# A minibinder against D-ribose pyranase, mutant by mutant

An arginine stood out at the binding site on the target, D-ribose pyranase from Alphaproteobacteria. It sat in a loop just ahead of a short helix, where the starting design, an 89-residue helical minibinder, met it with a tyrosine, an aspartate and a phenylalanine. All structures and binding changes described here were computed, and none was measured experimentally.

Target sequence: MQYGADNRIINGTIAAALATLHHGEVIFIADAGGVIASSVQVPIVDLGIAPGLVSIEQLLPLLRDNGDIERAIVAEPMEAQSPQKYKFVVDTFGKERVTTVPYRPSMYAIRNASKLIIRTGDYSVHGNVALVGGYASADVKFIRNTEVGDIRILPD

Starting binder sequence: MKKYTKEELKMGKFLLLATAQAFGDDESLENILKKLNYDFEEVKEAFDPEEFELFKEFQKEYDNDPELYGDDEDDFFKAYLEFVEKKSQ

In silico complex, binder last:
Amino acid sequence: MQYGADNRIINGTIAAALATLHHGEVIFIADAGGVIASSVQVPIVDLGIAPGLVSIEQLLPLLRDNGDIERAIVAEPMEAQSPQKYKFVVDTFGKERVTTVPYRPSMYAIRNASKLIIRTGDYSVHGNVALVGGYASADVKFIRNTEVGDIRILPD
Amino acid sequence: MKKYTKEELKMGKFLLLATAQAFGDDESLENILKKLNYDFEEVKEAFDPEEFELFKEFQKEYDNDPELYGDDEDDFFKAYLEFVEKKSQ
Repeated sequence: MQYGADNRIINGTIAAALATLHHGEVIFIADAGGVIASSVQVPIVDLGIAPGLVSIEQLLPLLRDNGDIERAIVAEPMEAQSPQKYKFVVDTFGKERVTTVPYRPSMYAIRNASKLIIRTGDYSVHGNVALVGGYASADVKFIRNTEVGDIRILPD
Repeated sequence: MKKYTKEELKMGKFLLLATAQAFGDDESLENILKKLNYDFEEVKEAFDPEEFELFKEFQKEYDNDPELYGDDEDDFFKAYLEFVEKKSQ
């Protein structure tokens, strides 16, 4: 028997970010292979200890269980290039709560606008996962403003 | 009203397009663009359908031949601006 719940987050920076995560805010989970430009002003928690440690399989369920995460955003190529990791993201959040976007420029823009970056030791190709704060309720529906190639700005 | 240079507005519109692919509500887009140092309403009001079509054309060209473009996020935007410049000649 261990003290406390096994799914507990004890990193103070991550716990605080989850506790204050509002609708539409992002916690960005960065893979190990990407370079984050020094001009990016987002706080970074570096959990990249070694290849495969910390992995998204270790991290994502903890974040899901300790925050109000309405959906995950991944790059469109992830399904083809890291299919097991993509399947894990889908299994973790549900297919209806996983959004894909073009890798460029959308994943960069989302990363640069995030509340917190958590860097992992996960070397999966296109292994970045952006977690969007909001209602985790199954009844909340998400409306995409754009389809591929189009912009549509909702009136409300 | 003229809060941005012409170049800054091009970047703001580019960022609006990029983030609108992932977010469906104005509140989220406003918060996101604000974190990127842009006012959502100013950028949206300056949006030009021709620029949107050029972005779609560039994205298709990039998808067909990614070796023409670099890996860095700054390289992608610079390539887009060069693409737009070539089309205007």

The arginine was target R104, and its binder partners were Y62, D71 and F76. The binder also covered the target helix from P105 to A113, while its F23 lay against target I73, I110 and V132. Each mutation was made in the binder, on the running best, which at first was the starting design.

## Around target I153, P102 and I73

The first mutant, F40M, replaced a phenylalanine in binder helix 3 that only grazed target I153. The predicted effect was strongly negative. The mutant could not be placed on the target with confidence. So slight a contact hardly explained the loss, which suggested that the ring supported the binder's own fold.

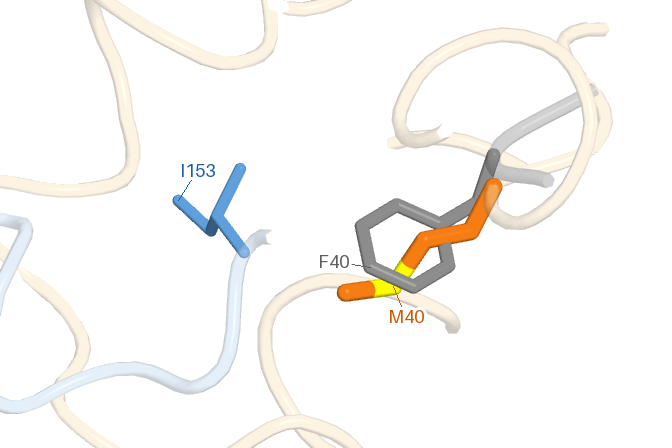
F40M beside target I153, with the old side chain in gray, the new one in orange and the target in blue. Each close-up shows one of several predicted models, with close polar atoms joined by dashes; a bond that most other predictions lack is treated as absent in the text.

L16W enlarged a leucine in binder helix 1 that also lay at the very edge of target I153. Its predicted effect was negative. The tryptophan did pack against I153, so the added contact brought no net benefit. The bulky indole may have been hard to accommodate among the neighboring binder side chains.

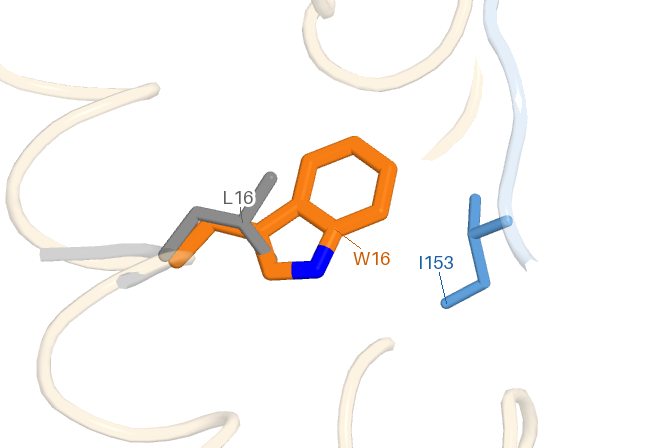
L16W shown with target I153.

In binder helix 1, Q21P removed a glutamine that rested on target P102 and hydrogen-bonded to target S106. The predicted effect was neutral, and the mutation was not kept. Proline only brushed target T99, V101 and R144. Elsewhere, binder S28 and N31 gained hydrogen bonds to target H23, while binder F23 lost its packing against target I110. These gains and losses may have cancelled.

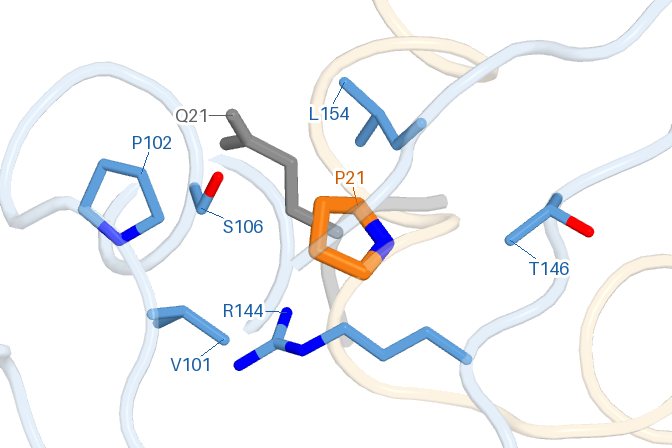
Q21P among target V101, P102, S106 and R144.

F23V shrank the binder loop residue that lay against target I73, I110 and V132. Relative to the running best, the predicted effect was negative. No reliable binding arrangement emerged. Valine, although hydrophobic, was probably too short to span the patch that the phenyl ring had covered.

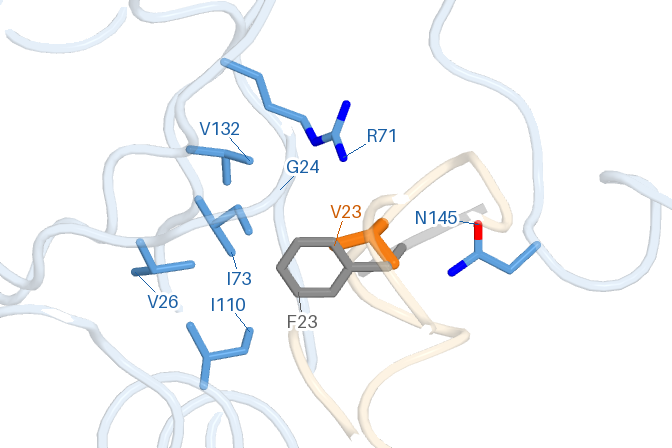
F23V with target V26, I73, I110 and V132.

F40I returned to the helix 3 phenylalanine and its marginal contact with target I153, this time with a branched side chain. This mutation had a large negative predicted effect, and the binder's placement was again uncertain. Since neither flexible methionine nor branched isoleucine could stand in, the position seemed to need the size or flat shape of the ring as well as its hydrophobicity.

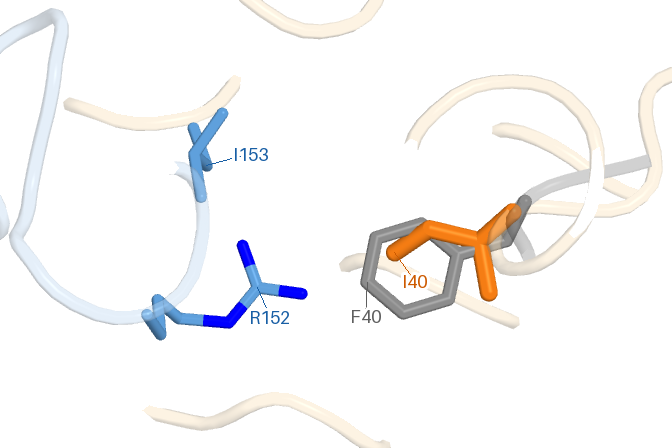
F40I near target R152 and I153.

## The flanks of the target helix

A22Y put a large aromatic residue at the end of binder helix 1, where alanine had touched target I73 and made a backbone hydrogen bond to target R71. The predicted effect came out negative. Tyrosine lay instead against target V101, P102 and S106. Binder Q21 left target P102 and S106 for I151, binder K44 lost target I153, and the backbone of binder G70 gained a hydrogen bond to target R104. The ring probably did not fit the alanine's space and forced a less favorable arrangement.

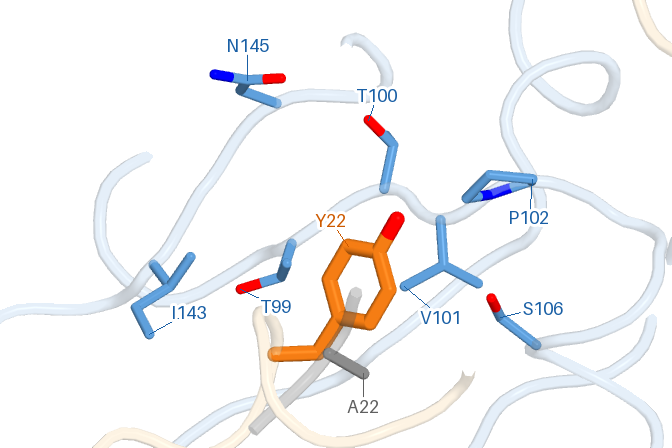
A22Y with target V101, P102 and S106 among the surrounding residues.

K35L exchanged a lysine in binder helix 2, which leaned on target A113, for leucine. A negative predicted effect followed, with no dependable model of the complex. The reason was therefore uncertain, although lysine's nonpolar stem and charged tip may have suited a partly exposed position better than a purely hydrophobic group.

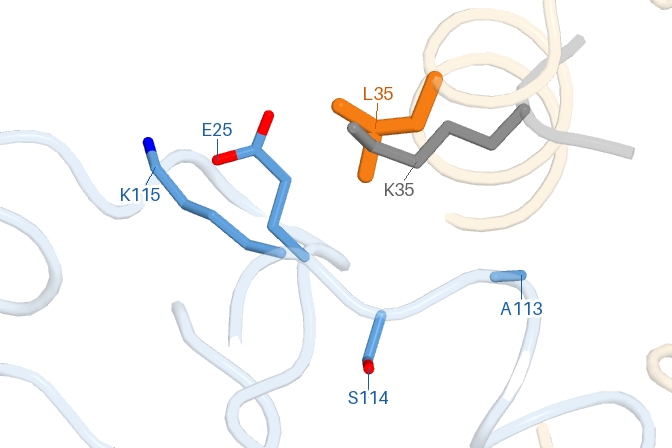
K35L alongside target E25, A113, S114 and K115.

G24K added a long, charged side chain to the loop after binder helix 1, where glycine had only skimmed target I143 and R144. Here the predicted effect was sharply negative. The mutant had no well-defined position on the target. Glycine allows backbone angles that other residues disfavor, so lysine may have strained the turn or simply lacked room.

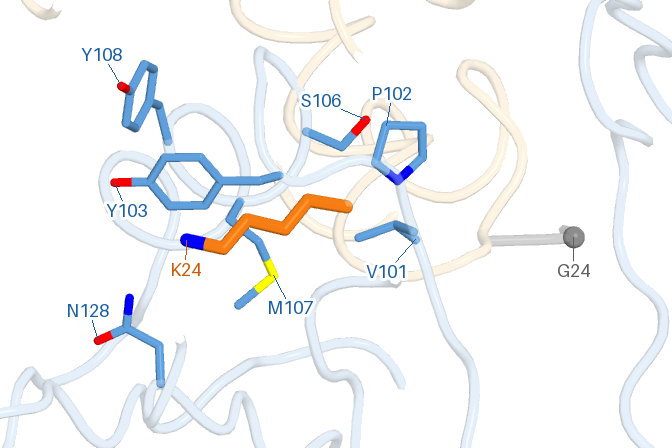
G24K laid onto the earlier design's pose, with target V101, P102, Y103 and S106 among the residues drawn.

## Binder helix 4 and the following loop

K56N shortened a helix 4 lysine that made only glancing contact with target G149 and D150. The predicted effect was negligible. Asparagine had no consistent contact with the target, which suggested that the lysine's charge had contributed little despite the nearby aspartate.

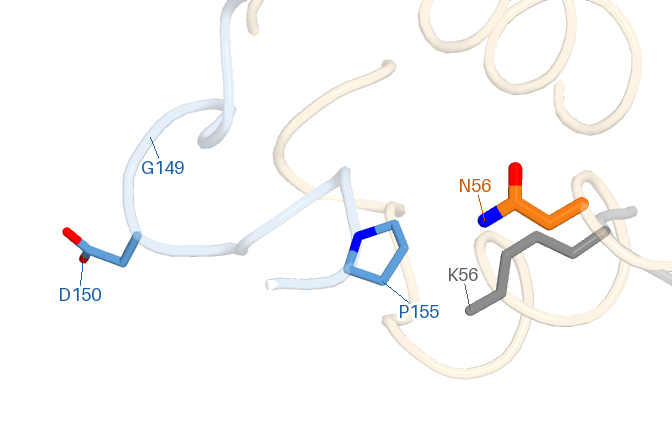
K56N near target G149, D150 and P155.

G70D placed an acidic side chain on a binder loop glycine at the fringe of target R104. Predicted binding was essentially unchanged. The aspartate stayed at the fringe too and formed no salt bridge. Opposite charges apparently needed better geometry than this position offered.

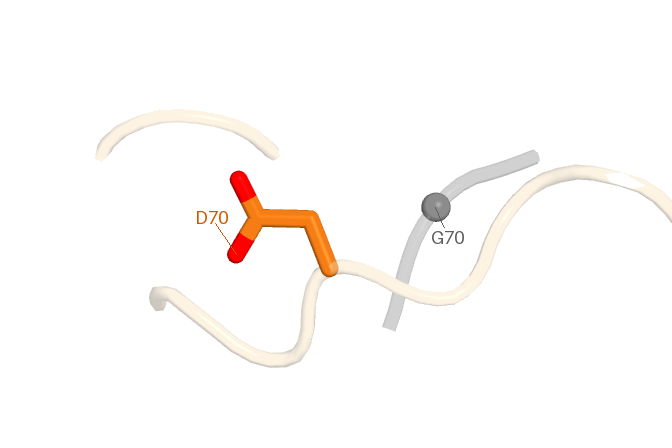
G70D, with no target residue close enough to be drawn.

F52Y added a hydroxyl to a helix 4 ring that lay against target G149 and I151. The mutation was neutral in its predicted effect. Tyrosine packed against target L154 instead, and binder A22 picked up target I110, so one set of contacts seemed to have been traded for another of similar worth. The starting design remained the running best.

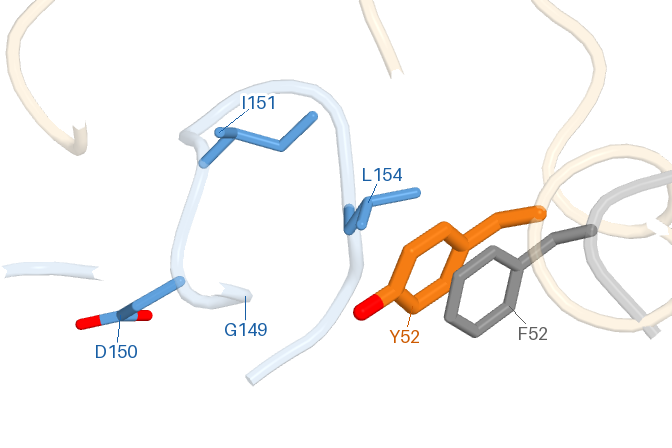
F52Y with target G149, D150, I151 and L154.

## The target loops at H23 and R104

N31K lengthened a residue in binder helix 2 that had scarcely reached target H23. The predicted effect was positive, and this mutant became the running best. Lysine hydrogen-bonded to the backbone of target H23 and packed against target G24. The binder shifted as well: its S28 gained a hydrogen bond to target H23, while its K44 and F52 lost their packing against target I153 and G149, respectively. The longer side chain probably helped by bringing a hydrogen-bond donor within reach of the loop backbone.

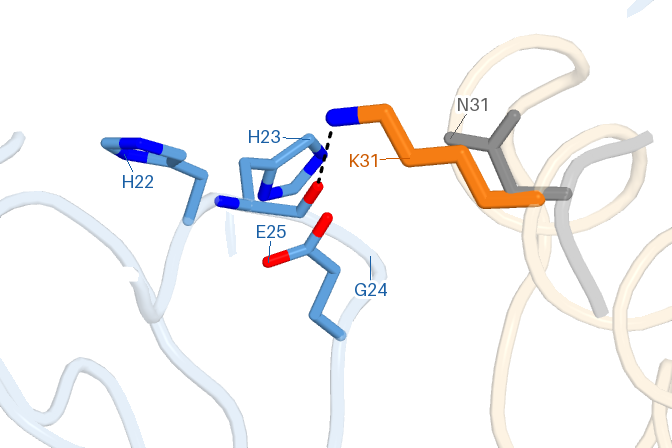
N31K beside target H22, H23, G24 and E25.

With N31K in place, D63N removed the charge from a helix 4 aspartate that had no persistent target contact. This gave a positive predicted effect, and the mutation was carried forward. Asparagine hydrogen-bonded to the backbone of target Y103 and R104 and packed against R104. Binder Q59 gained a hydrogen bond to target S106 and binder K44 regained target I153, although binder A18 came away from target P105. An amide can donate hydrogen bonds to backbone carbonyls, which a carboxylate would repel, and that was the likely advantage.

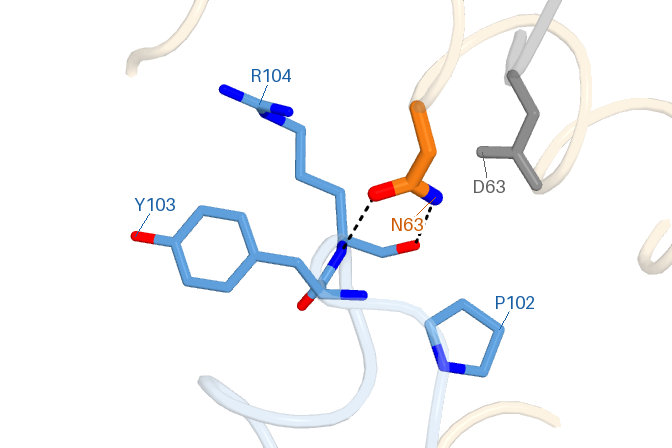
D63N next to target P102, Y103 and R104.

## The target surface from P102 to N112

E73L was made on the design carrying N31K and D63N. The glutamate, in binder helix 5, had packed against target Y108 and formed a salt bridge with target R111. The predicted effect of the exchange was positive, making this the new running best. Leucine settled against target Y108, A109 and N112. Binder D71 took over the salt bridge to R111, bonded to it through its own backbone, and gained a hydrogen bond to the backbone of target A37. A nonpolar side chain probably suited this helix face better, especially as R111 still had an acidic partner.

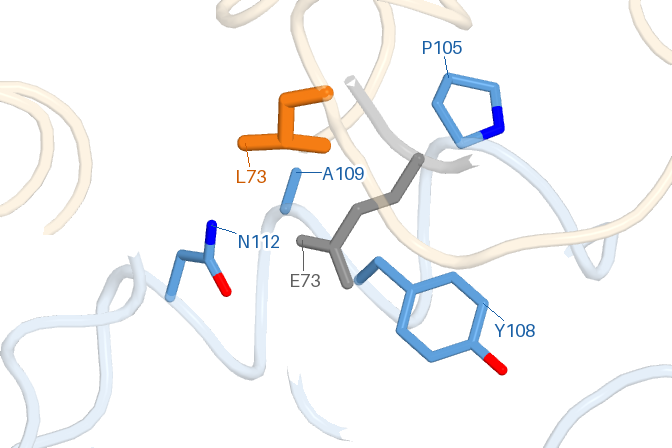
E73L with target P105, Y108, A109 and N112, the old binder laid onto the new pose.

On that triple mutant, A18E introduced a glutamate into binder helix 1, at an alanine whose backbone hydrogen-bonded to target S106. The predicted effect was negative by a wide margin. Glutamate pressed against target P102 and S106, and the binder moved. Its L16 went from target I153 to V148, its T19 went from target A109 to I110, its L15 picked up A109, and its Q21 lost target P102. There was probably too little room for a long, charged side chain, so the helix was displaced.

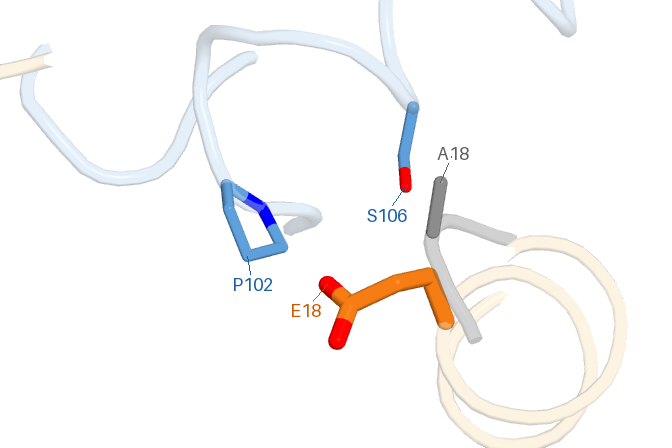
A18E with target P102 and S106, the old binder laid onto the new pose.

Q21P was then tried on the same triple mutant, in which the helix 1 glutamine still rested on target P102. As before, the predicted effect was neutral, and the running best stood. Proline made only faint contact with target T99 and L154, while binder D25 gained packing against target H23. Similar results in two backgrounds suggested that the glutamine was dispensable.

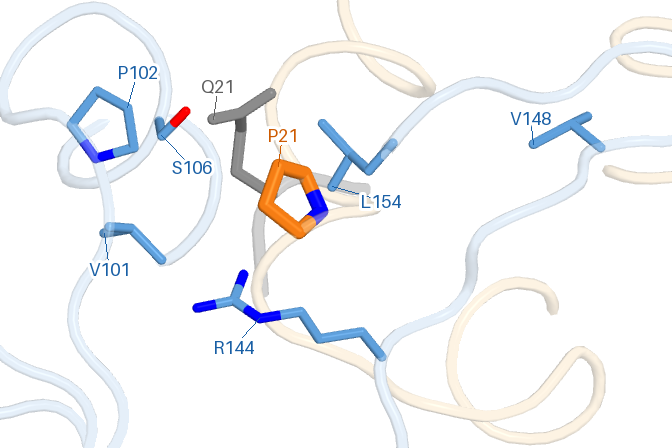
Q21P with target V101, P102, S106 and L154 among the residues drawn.

## The whole interface

The best design overall carried N31K, D63N and E73L. Its predicted binding was far better than that of the starting design, and its interface was modelled with confidence.

Final binder sequence: MKKYTKEELKMGKFLLLATAQAFGDDESLEKILKKLNYDFEEVKEAFDPEEFELFKEFQKEYNNDPELYGDDLDDFFKAYLEFVEKKSQ

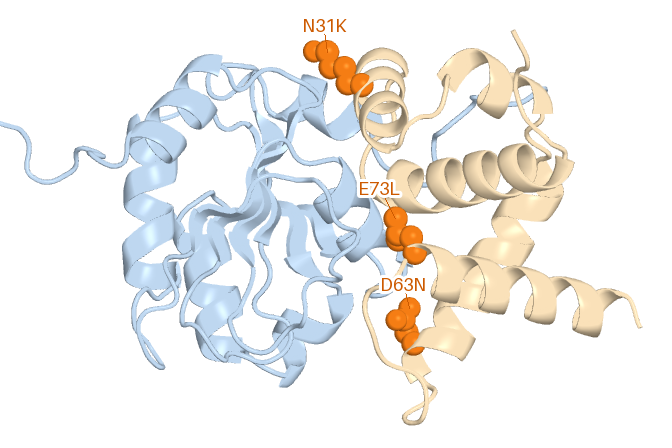
The final complex, with the target in pale blue, the binder in pale orange and the side chains changed by N31K, D63N and E73L as orange spheres.

The predictions favored a binder that covered the target helix with largely nonpolar groups. Binder F14, F55 and F76 lay on target P105, a leucine at binder position 73 lay on target Y108, A109 and N112, and binder I32 and L36 met target A113. The neighboring patch of target V26, I73, I110 and V132 was covered by the large ring of binder F23. At the target's loops, the predictions favored side chains able to donate hydrogen bonds to backbone: lysine at binder position 31 for target H23, and asparagine at binder position 63 for target R104. Binder D71 supplied the acidic partner for target R111.

Binder positions 21, 52, 56 and 70 tolerated the mutations tried without predicted gain. The predictions disfavored enlarging binder A18, A22 or G24, putting tryptophan at L16 or leucine at K35, and replacing the rings of F23 and F40 with smaller nonaromatic side chains, even though F40 hardly met the target.